Reshaping a minibinder against a ProQ/FINO family protein

The target was a ProQ/FINO family protein from Serratia ficaria.

Target sequence: MPENLSSADVVVATPDTAKPARNKKQRRTARSWANVDKVATVFPLLWPDADARQFRPVKNGIHADVSAWIAANPQAGLSEEEWKQSVRFLVSRLEYLRTVTAGTPRVDLSGEPAGTVTASEENHARRNIAAIRARFVKKPRSPEKDPSRRDTD

Starting binder sequence: SSYLTKSEFFYMMFRILERMIKNGASYEELKSVFNRLIEIFLANGYDEDEQEDDFFDMWDLIKEEFEEARQ

Modelled complex:
């Protein structure tokens, strides 16, 4: 039911094209990835392939390790806020969720094995992936087109 | 004036791209169409707060599906 899809304008898709962000929303996503890249630079053994957007699931309890590290390294230039924003962003991404499979070793800040992804954790990650996909594959119900909500005609 | 809801637009975008994969479209054709659909979406004035994450997720799912279809 598309209505004039013949527009010739080209829109830059930000994460897989390496082009400058075009608007405020794209700039926020770019900053979130920059924070992830900064974390990967500060802890180079945690996610050695972060530049290729390849990640590994992290140790349960890693937040405490990072907090202690930041307190011991105040001149390193990594803040608690940058770490928290990076993790909040990354764990919701498909690039990370796909790594959360049962039996996969979790890694600590030194890249050493520190626990293993459980079947329950994999099931949770799979549900999150399915929820992401469902936003696109399920035919939406039409209550959002209710005229009584005073949308423009 | 006619329009689609945000959810209907995402559904249409995903269906179009999946159909293109099934019909043997190249990666560059998929990328070109994806970018055009994003521009149409933004021209309809939808709220931008969630759209970057949704577009990244949609493209990532489409790339995976494209690669699977080529194997």

Every structure and every effect on binding described here came from computer prediction, not from a laboratory test.

The first mutant was Y3S/T5K, and its predicted binding outlook was neutral. Both swaps sat in the binder's opening loop, where neither original residue had a steady hold on the target. S3 found none either, and K5 only grazed the target's P143. The starting design remained the incumbent, the best so far.

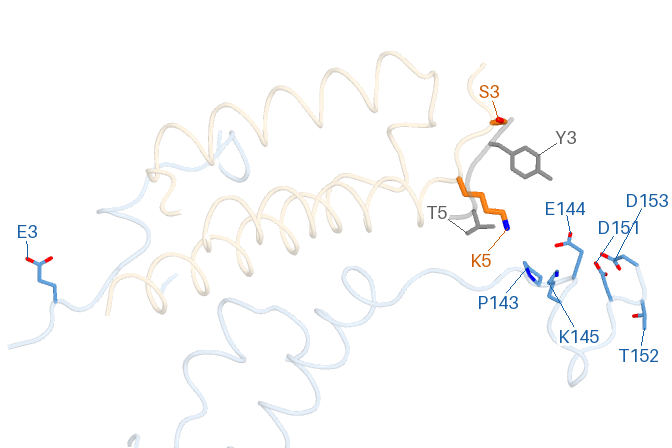
Y3S and T5K near target residues including P143, E144 and K145, with old side chains in gray, new ones in orange and the target's residues in blue. Dashes in these pictures mark polar contacts in a single prediction; the discussion ignores those that don't recur across predictions.

With D60F in place, the target was predicted to be engaged better than by the incumbent. In the binder's third helix, D60 had touched the target's L94 and made a salt bridge with R98, but it also lay near the like charge of E95. F60 rested against all three. Probably the broader nonpolar contact and the relief from repulsion outweighed the lost bridge. The binder also shifted, bringing its W59 onto the target's V10. This mutant became the incumbent.

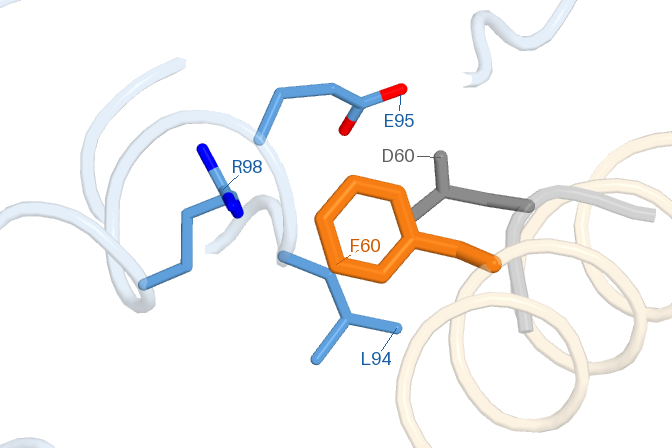
D60F with the target's L94, E95 and R98.

Next came Y46F/L61F, and the computed verdict was beneficial. Binder position 46, in a loop, had no lasting target contact either way. L61, in the third helix, had lain against the target's L94, R133 and F136, and F61 kept those while reaching I129 and I132. A ring filling that largely hydrophobic patch was the natural explanation, although the swaps were not tested apart. Both were carried forward.

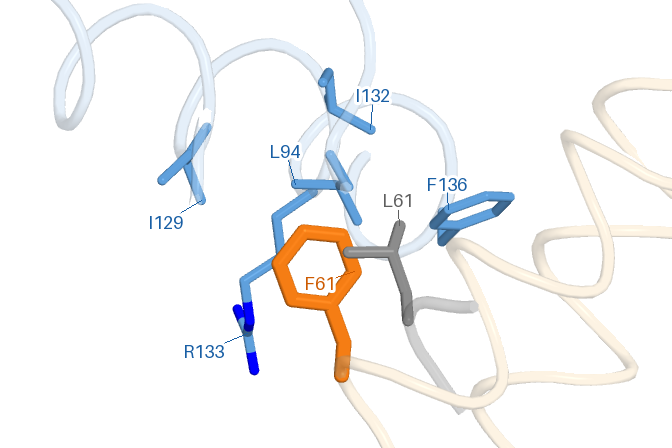
L61F with the target's L94, I129, I132, R133 and F136.

With M58W, predicted binding deteriorated sharply against the incumbent. M58, also in the binder's third helix, had leaned on the target's F136, and with tryptophan there no reliable complex emerged. Methionine is slim and flexible, so a rigid double ring may simply not have fitted. The swap was dropped.

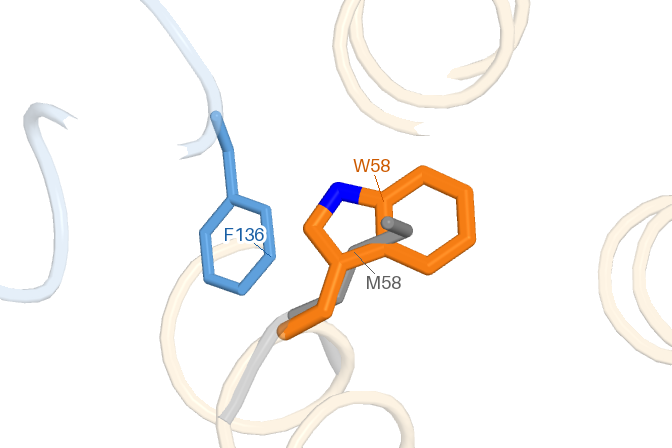
M58W with the target's F136, the mutant laid onto the earlier design's pose.

E65D on the binder sent predicted binding up, and this mutant took over as incumbent. Toward the end of the third helix, E65 had formed a salt bridge with the target's R133, and D65 did likewise, while the binder's E18 lost its own bridge to that arginine. A shorter acid might have held the charge pair more tidily, but the contacts alone did not account for the gain.

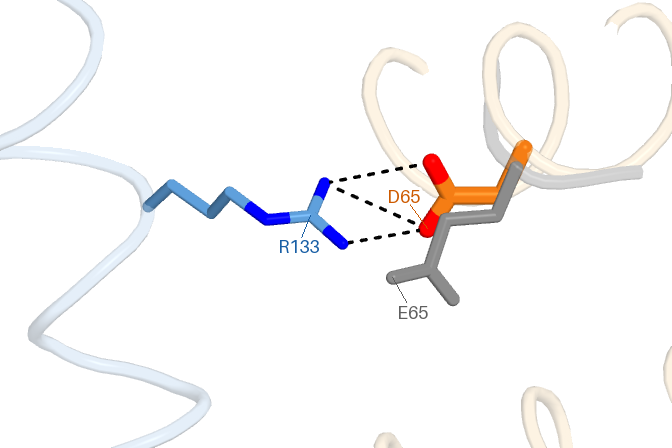
E65D with the target's R133.

Where F10K/F61Y was made, the binder's expected affinity fell steeply. F10, in the first helix, had pressed against the target's F136, which lysine hardly reached. Y61 gained a hydrogen bond to the backbone of the target's I129 and still touched R133, but let go of L94, I132 and F136. Both swaps put polar groups on a greasy surface, and the new bond apparently did not pay for the lost packing. Neither was kept.

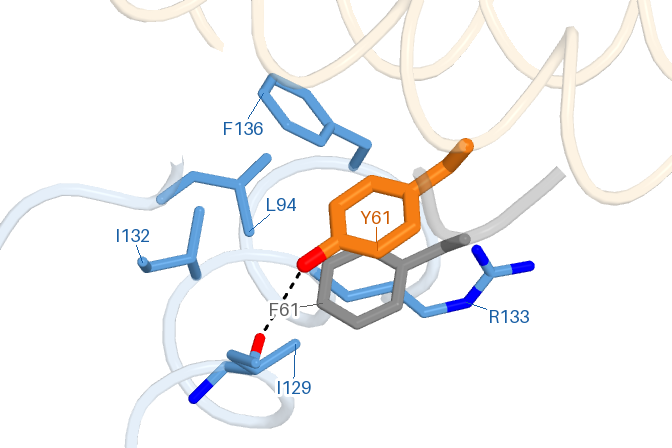
F61Y with the target's L94, I129, I132, R133 and F136.

For E50Q/F55N/D57E/F60H, all in the third helix, the predicted outlook was strongly negative. Q50 gave up the contact E50 had made with the target's K25. E57 kept the salt bridge to the target's R135 but lost the one D57 had made with R93. H60 touched the target's L94 and R98, as F60 had, and position 55 had no regular partner before or after. The blame could not be divided among the swaps, and the incumbent stayed.

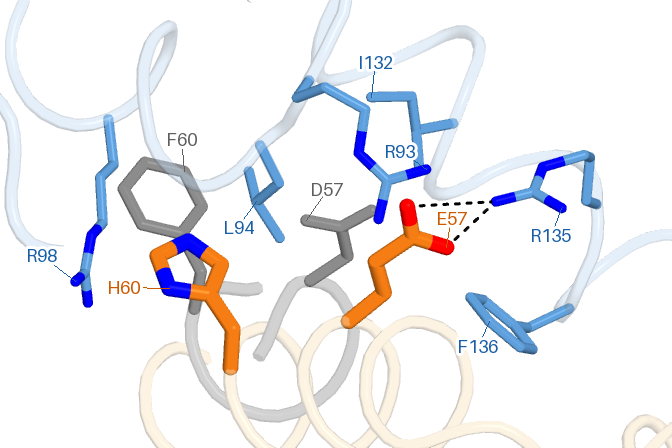
D57E and F60H with the target's R93, L94, R98, I132, R135 and F136.

With I38V/D49P in place, the modelled binder engaged the target worse than the incumbent did. Neither position 38, in the second helix, nor 49, early in the third, held the target steadily before or after, so contacts offered no explanation. A smaller side chain or a proline's constraint on the backbone could have altered the binder's own shape. The pair was set aside.

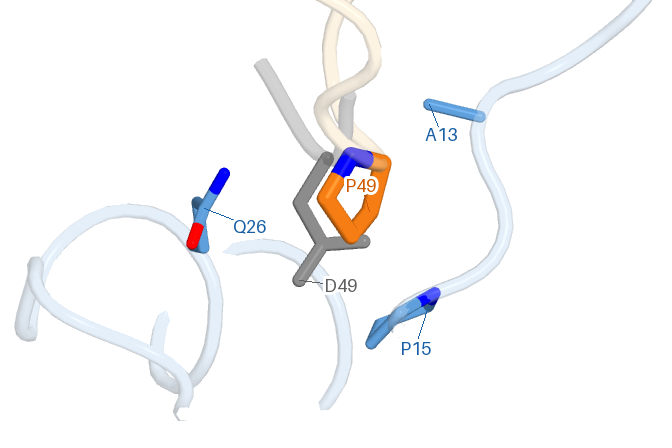
D49P with the target's A13, P15 and Q26.

The computed verdict on F10A/F14Y was severely detrimental. Both sat in the binder's first helix. Alanine lost the contact F10 had made with the target's F136. Y14 stayed on the target's F136 and V137, like F14, and added a hydrogen bond to R133. Since Y14 kept its partners, I would suspect the missing ring at 10, though neither swap was tried alone. The incumbent was unchanged.

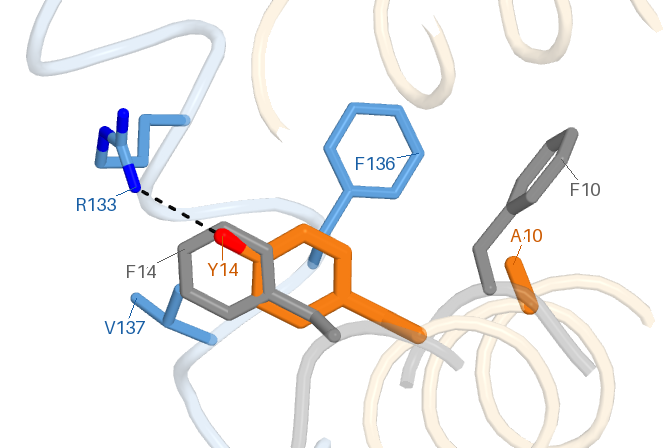
F10A and F14Y with the target's R133, F136 and V137.

M58W then came up again, now on the incumbent carrying D65, and predicted binding once more deteriorated badly. Where methionine had met the target's F136, tryptophan again left no trustworthy placement of the binder. The repeat strengthened the suspicion that space was tight here, and M58 stayed.

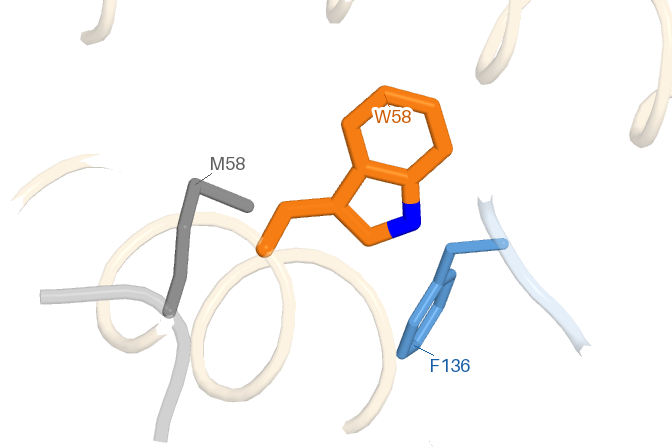
M58W beside the target's F136.

F61W on the binder took predicted binding far below the incumbent's. F61 had nestled among the target's L94, I129, I132, R133 and F136, whereas the mutant could not be docked with any confidence. If phenylalanine already filled that patch, tryptophan was presumably too much of a good thing. It was discarded.

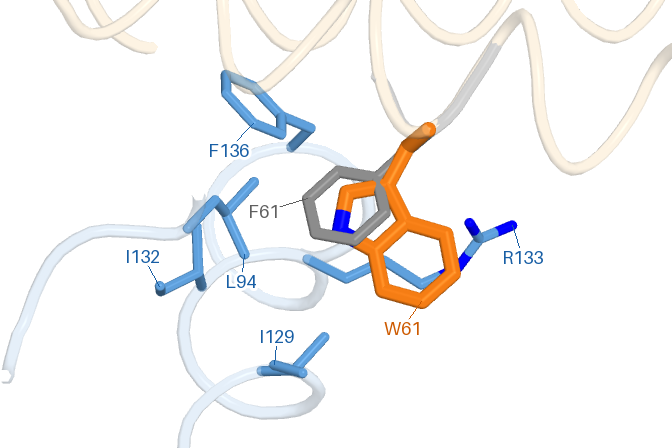
F61W with the target's L94, I129, I132, R133 and F136, the mutant laid onto the earlier design's pose.

Where F61Y was made on its own, expected affinity dropped a long way too. The packing of F61 gave way to no dependable binding mode, so tyrosine did not need its earlier companion, F10K, to do damage. Its only addition is a hydroxyl, which suggested that the site had little room for extra length or a buried polar group. F61 was retained.

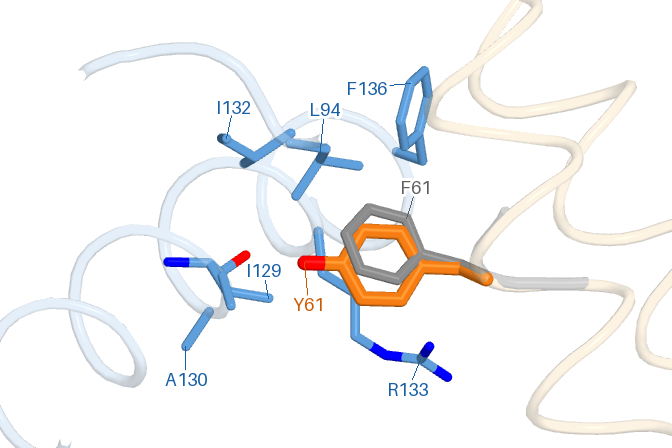
F61Y with the target's L94, I129, A130, I132, R133 and F136, the mutant laid onto the earlier design's pose.

The predicted outlook for F14L/D47Q/D57P/F60V was heavily negative. In the incumbent, F14 had touched the target's F136 and V137, the loop residue D47 had hydrogen-bonded to Q26, D57 had bridged R93 and R135, and F60 had covered L94 and R98. The mutant gave no credible complex. Two rings had shrunk and a helix-breaking proline had replaced a central acid, any of which might have mattered. None was carried forward.

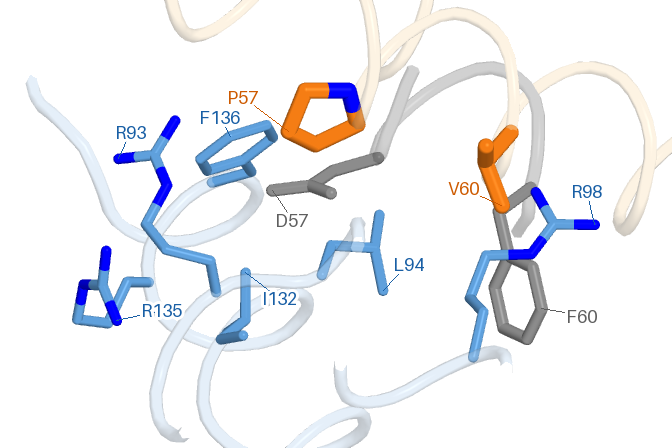
D57P and F60V with the target's R93, L94, R98, I132, R135 and F136.

With E18R/L42I in place, the target was predicted to be engaged about as well as by the incumbent. E18, in the first helix, had only brushed the target's R133, and R18 put a like charge near it, while position 42 in the second helix remained without a steady partner. New contacts, from the binder's F14 to R133 and its E50 to the target's N23, may have offset any repulsion. The incumbent held its place.

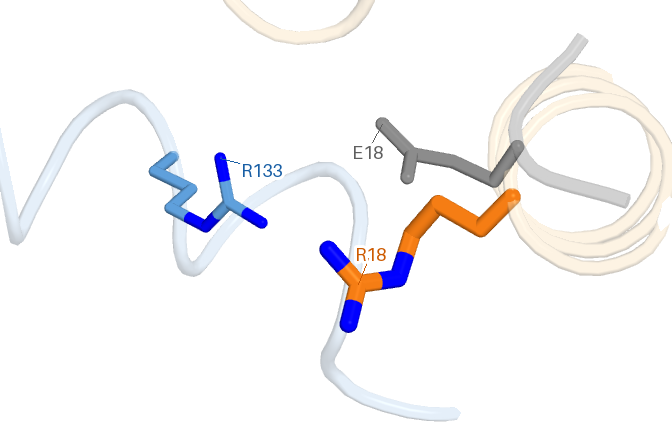
E18R with the target's R133.

For F55Q, the computed verdict was highly detrimental. F55, in the third helix, had made no consistent target contact, and Q55 actually gained one with the target's V12. But the binder moved, and its D53 and D57 lost their respective links to the target's W33 and R93. Perhaps F55 supported the binder's own core, which would also fit the poor showing of the mutant containing F55N. The phenylalanine stayed.

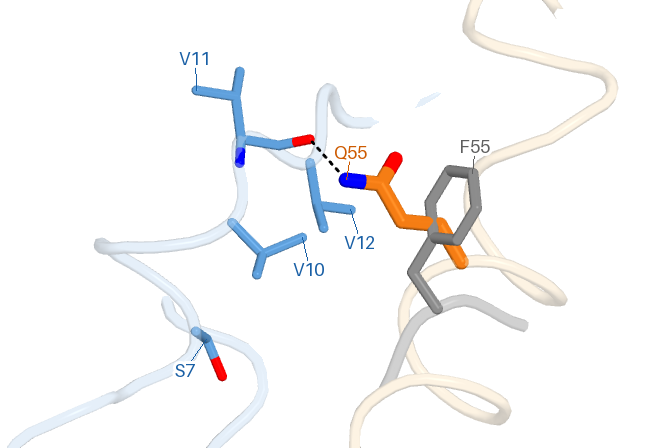
F55Q with the target's S7, V10, V11 and V12.

With D53L/D54A, both in the third helix, predicted binding improved over the incumbent. The binder's D53 had hydrogen-bonded to the target's W33 and formed salt bridges with the target's R53 and R93, while sitting near the like charge of E95. L53 simply lay against the target's T29 and R93. D54 had scarcely met the target's R135 and F136, whereas A54 settled onto F136. Burying charged groups costs them their water, so nonpolar contact may have been the better bargain. The pair went forward together.

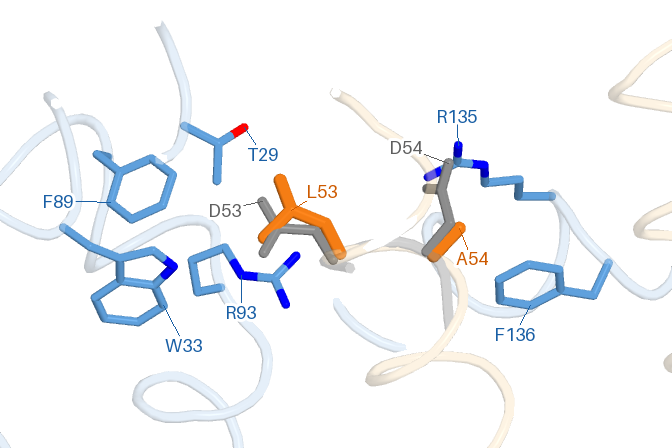
D53L and D54A with the target's T29, W33, F89, R93, R135 and F136, the old binder laid onto the new pose.

Y3H/E8Q/M12I/F56E on the binder moved predicted binding up, making a new incumbent. Positions 3 and 12 had no steady target contact before or after, and Q8, in the first helix, touched the target's P140 just as E8 had. In the third helix, F56 had rested on the target's L5, V10 and E95, while E56 met V11 and hydrogen-bonded to W33, a partner D53 had once held. The binder's E64 also regained a salt bridge with the target's R98. The changes around 56 offered a plausible reason, but the credit belonged to the whole set.

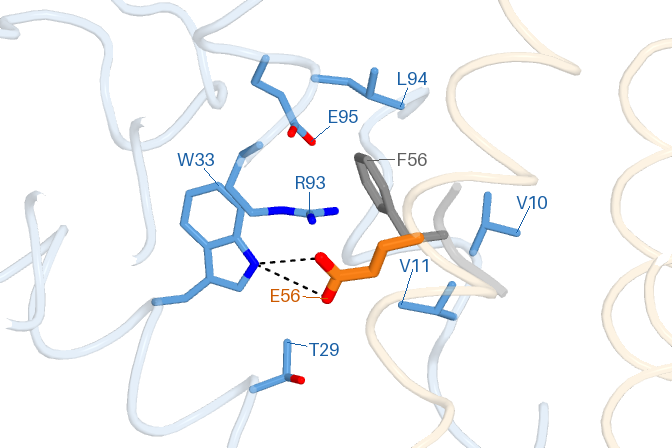
F56E with the target's V10, V11, T29, W33, R93, L94 and E95.

Where Y11V/E48W/W59E/F61E was made, expected affinity plunged. Y11, in the first helix, had stretched along the target's V137 through P140. In the third, W59 had covered the target's V10 and F61 had filled the patch around I132, while E48 had no regular partner. No convincing complex remained, probably because three interface rings had gone, two of them replaced by charges facing hydrophobic surface. The mutant was rejected.

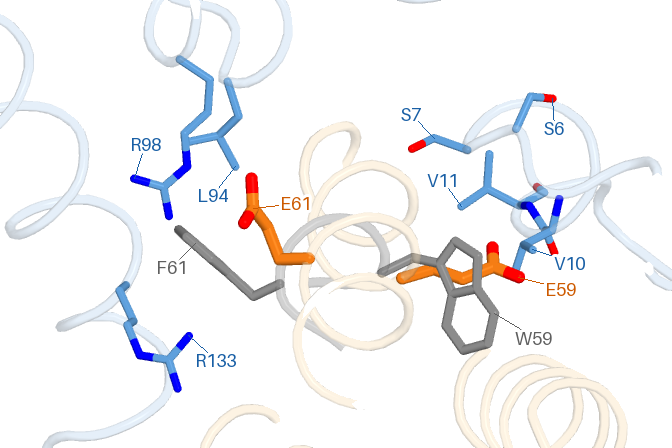
W59E and F61E with the target's S6, S7, V10, V11, L94, R98 and R133, the mutant laid onto the earlier design's pose.

The best design overall therefore carried Y3H/E8Q/M12I/Y46F/D53L/D54A/F56E/D60F/L61F/E65D. It was predicted to bind far better than the starting design, with a confidently modelled interface.

Final binder sequence: SSHLTKSQFFYIMFRILERMIKNGASYEELKSVFNRLIEIFLANGFDEDEQELAFEDMWFFIKEDFEEARQ

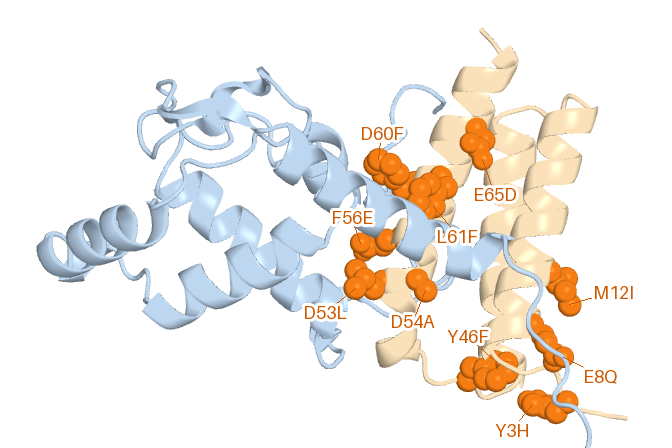
The whole final complex, with the target in pale blue, the binder in pale orange and side chains that differ from the start as orange spheres.

So what did this target want? Above all, the predictions favored well-fitted nonpolar side chains on the surface formed by its L94, I129, I132 and F136. That meant phenylalanine at binder position 61, with F10, F14, A54 and the flexible M58 gathered around the target's F136. They favored phenylalanine over aspartate at 60, beside the target's E95, and the best design had L53 against the target's F89 and R93. Its Y11 and W59 extended the contact to the target's P140 and V10, though neither was tested alone.

Around that core, the favored design placed acids where they had partners: D49 with the target's R28, E56 with W33, D57 with R93, E64 with R98 and the short D65 with R133. The predictions argued against tryptophan at 58, tryptophan or tyrosine at 61, and glutamine at 55, where phenylalanine mattered without any steady target contact. More tentatively, since those swaps came in groups, they argued against proline in the third helix and against trading the interface rings at 10, 11, 14, 59, 60 and 61 for smaller or charged residues.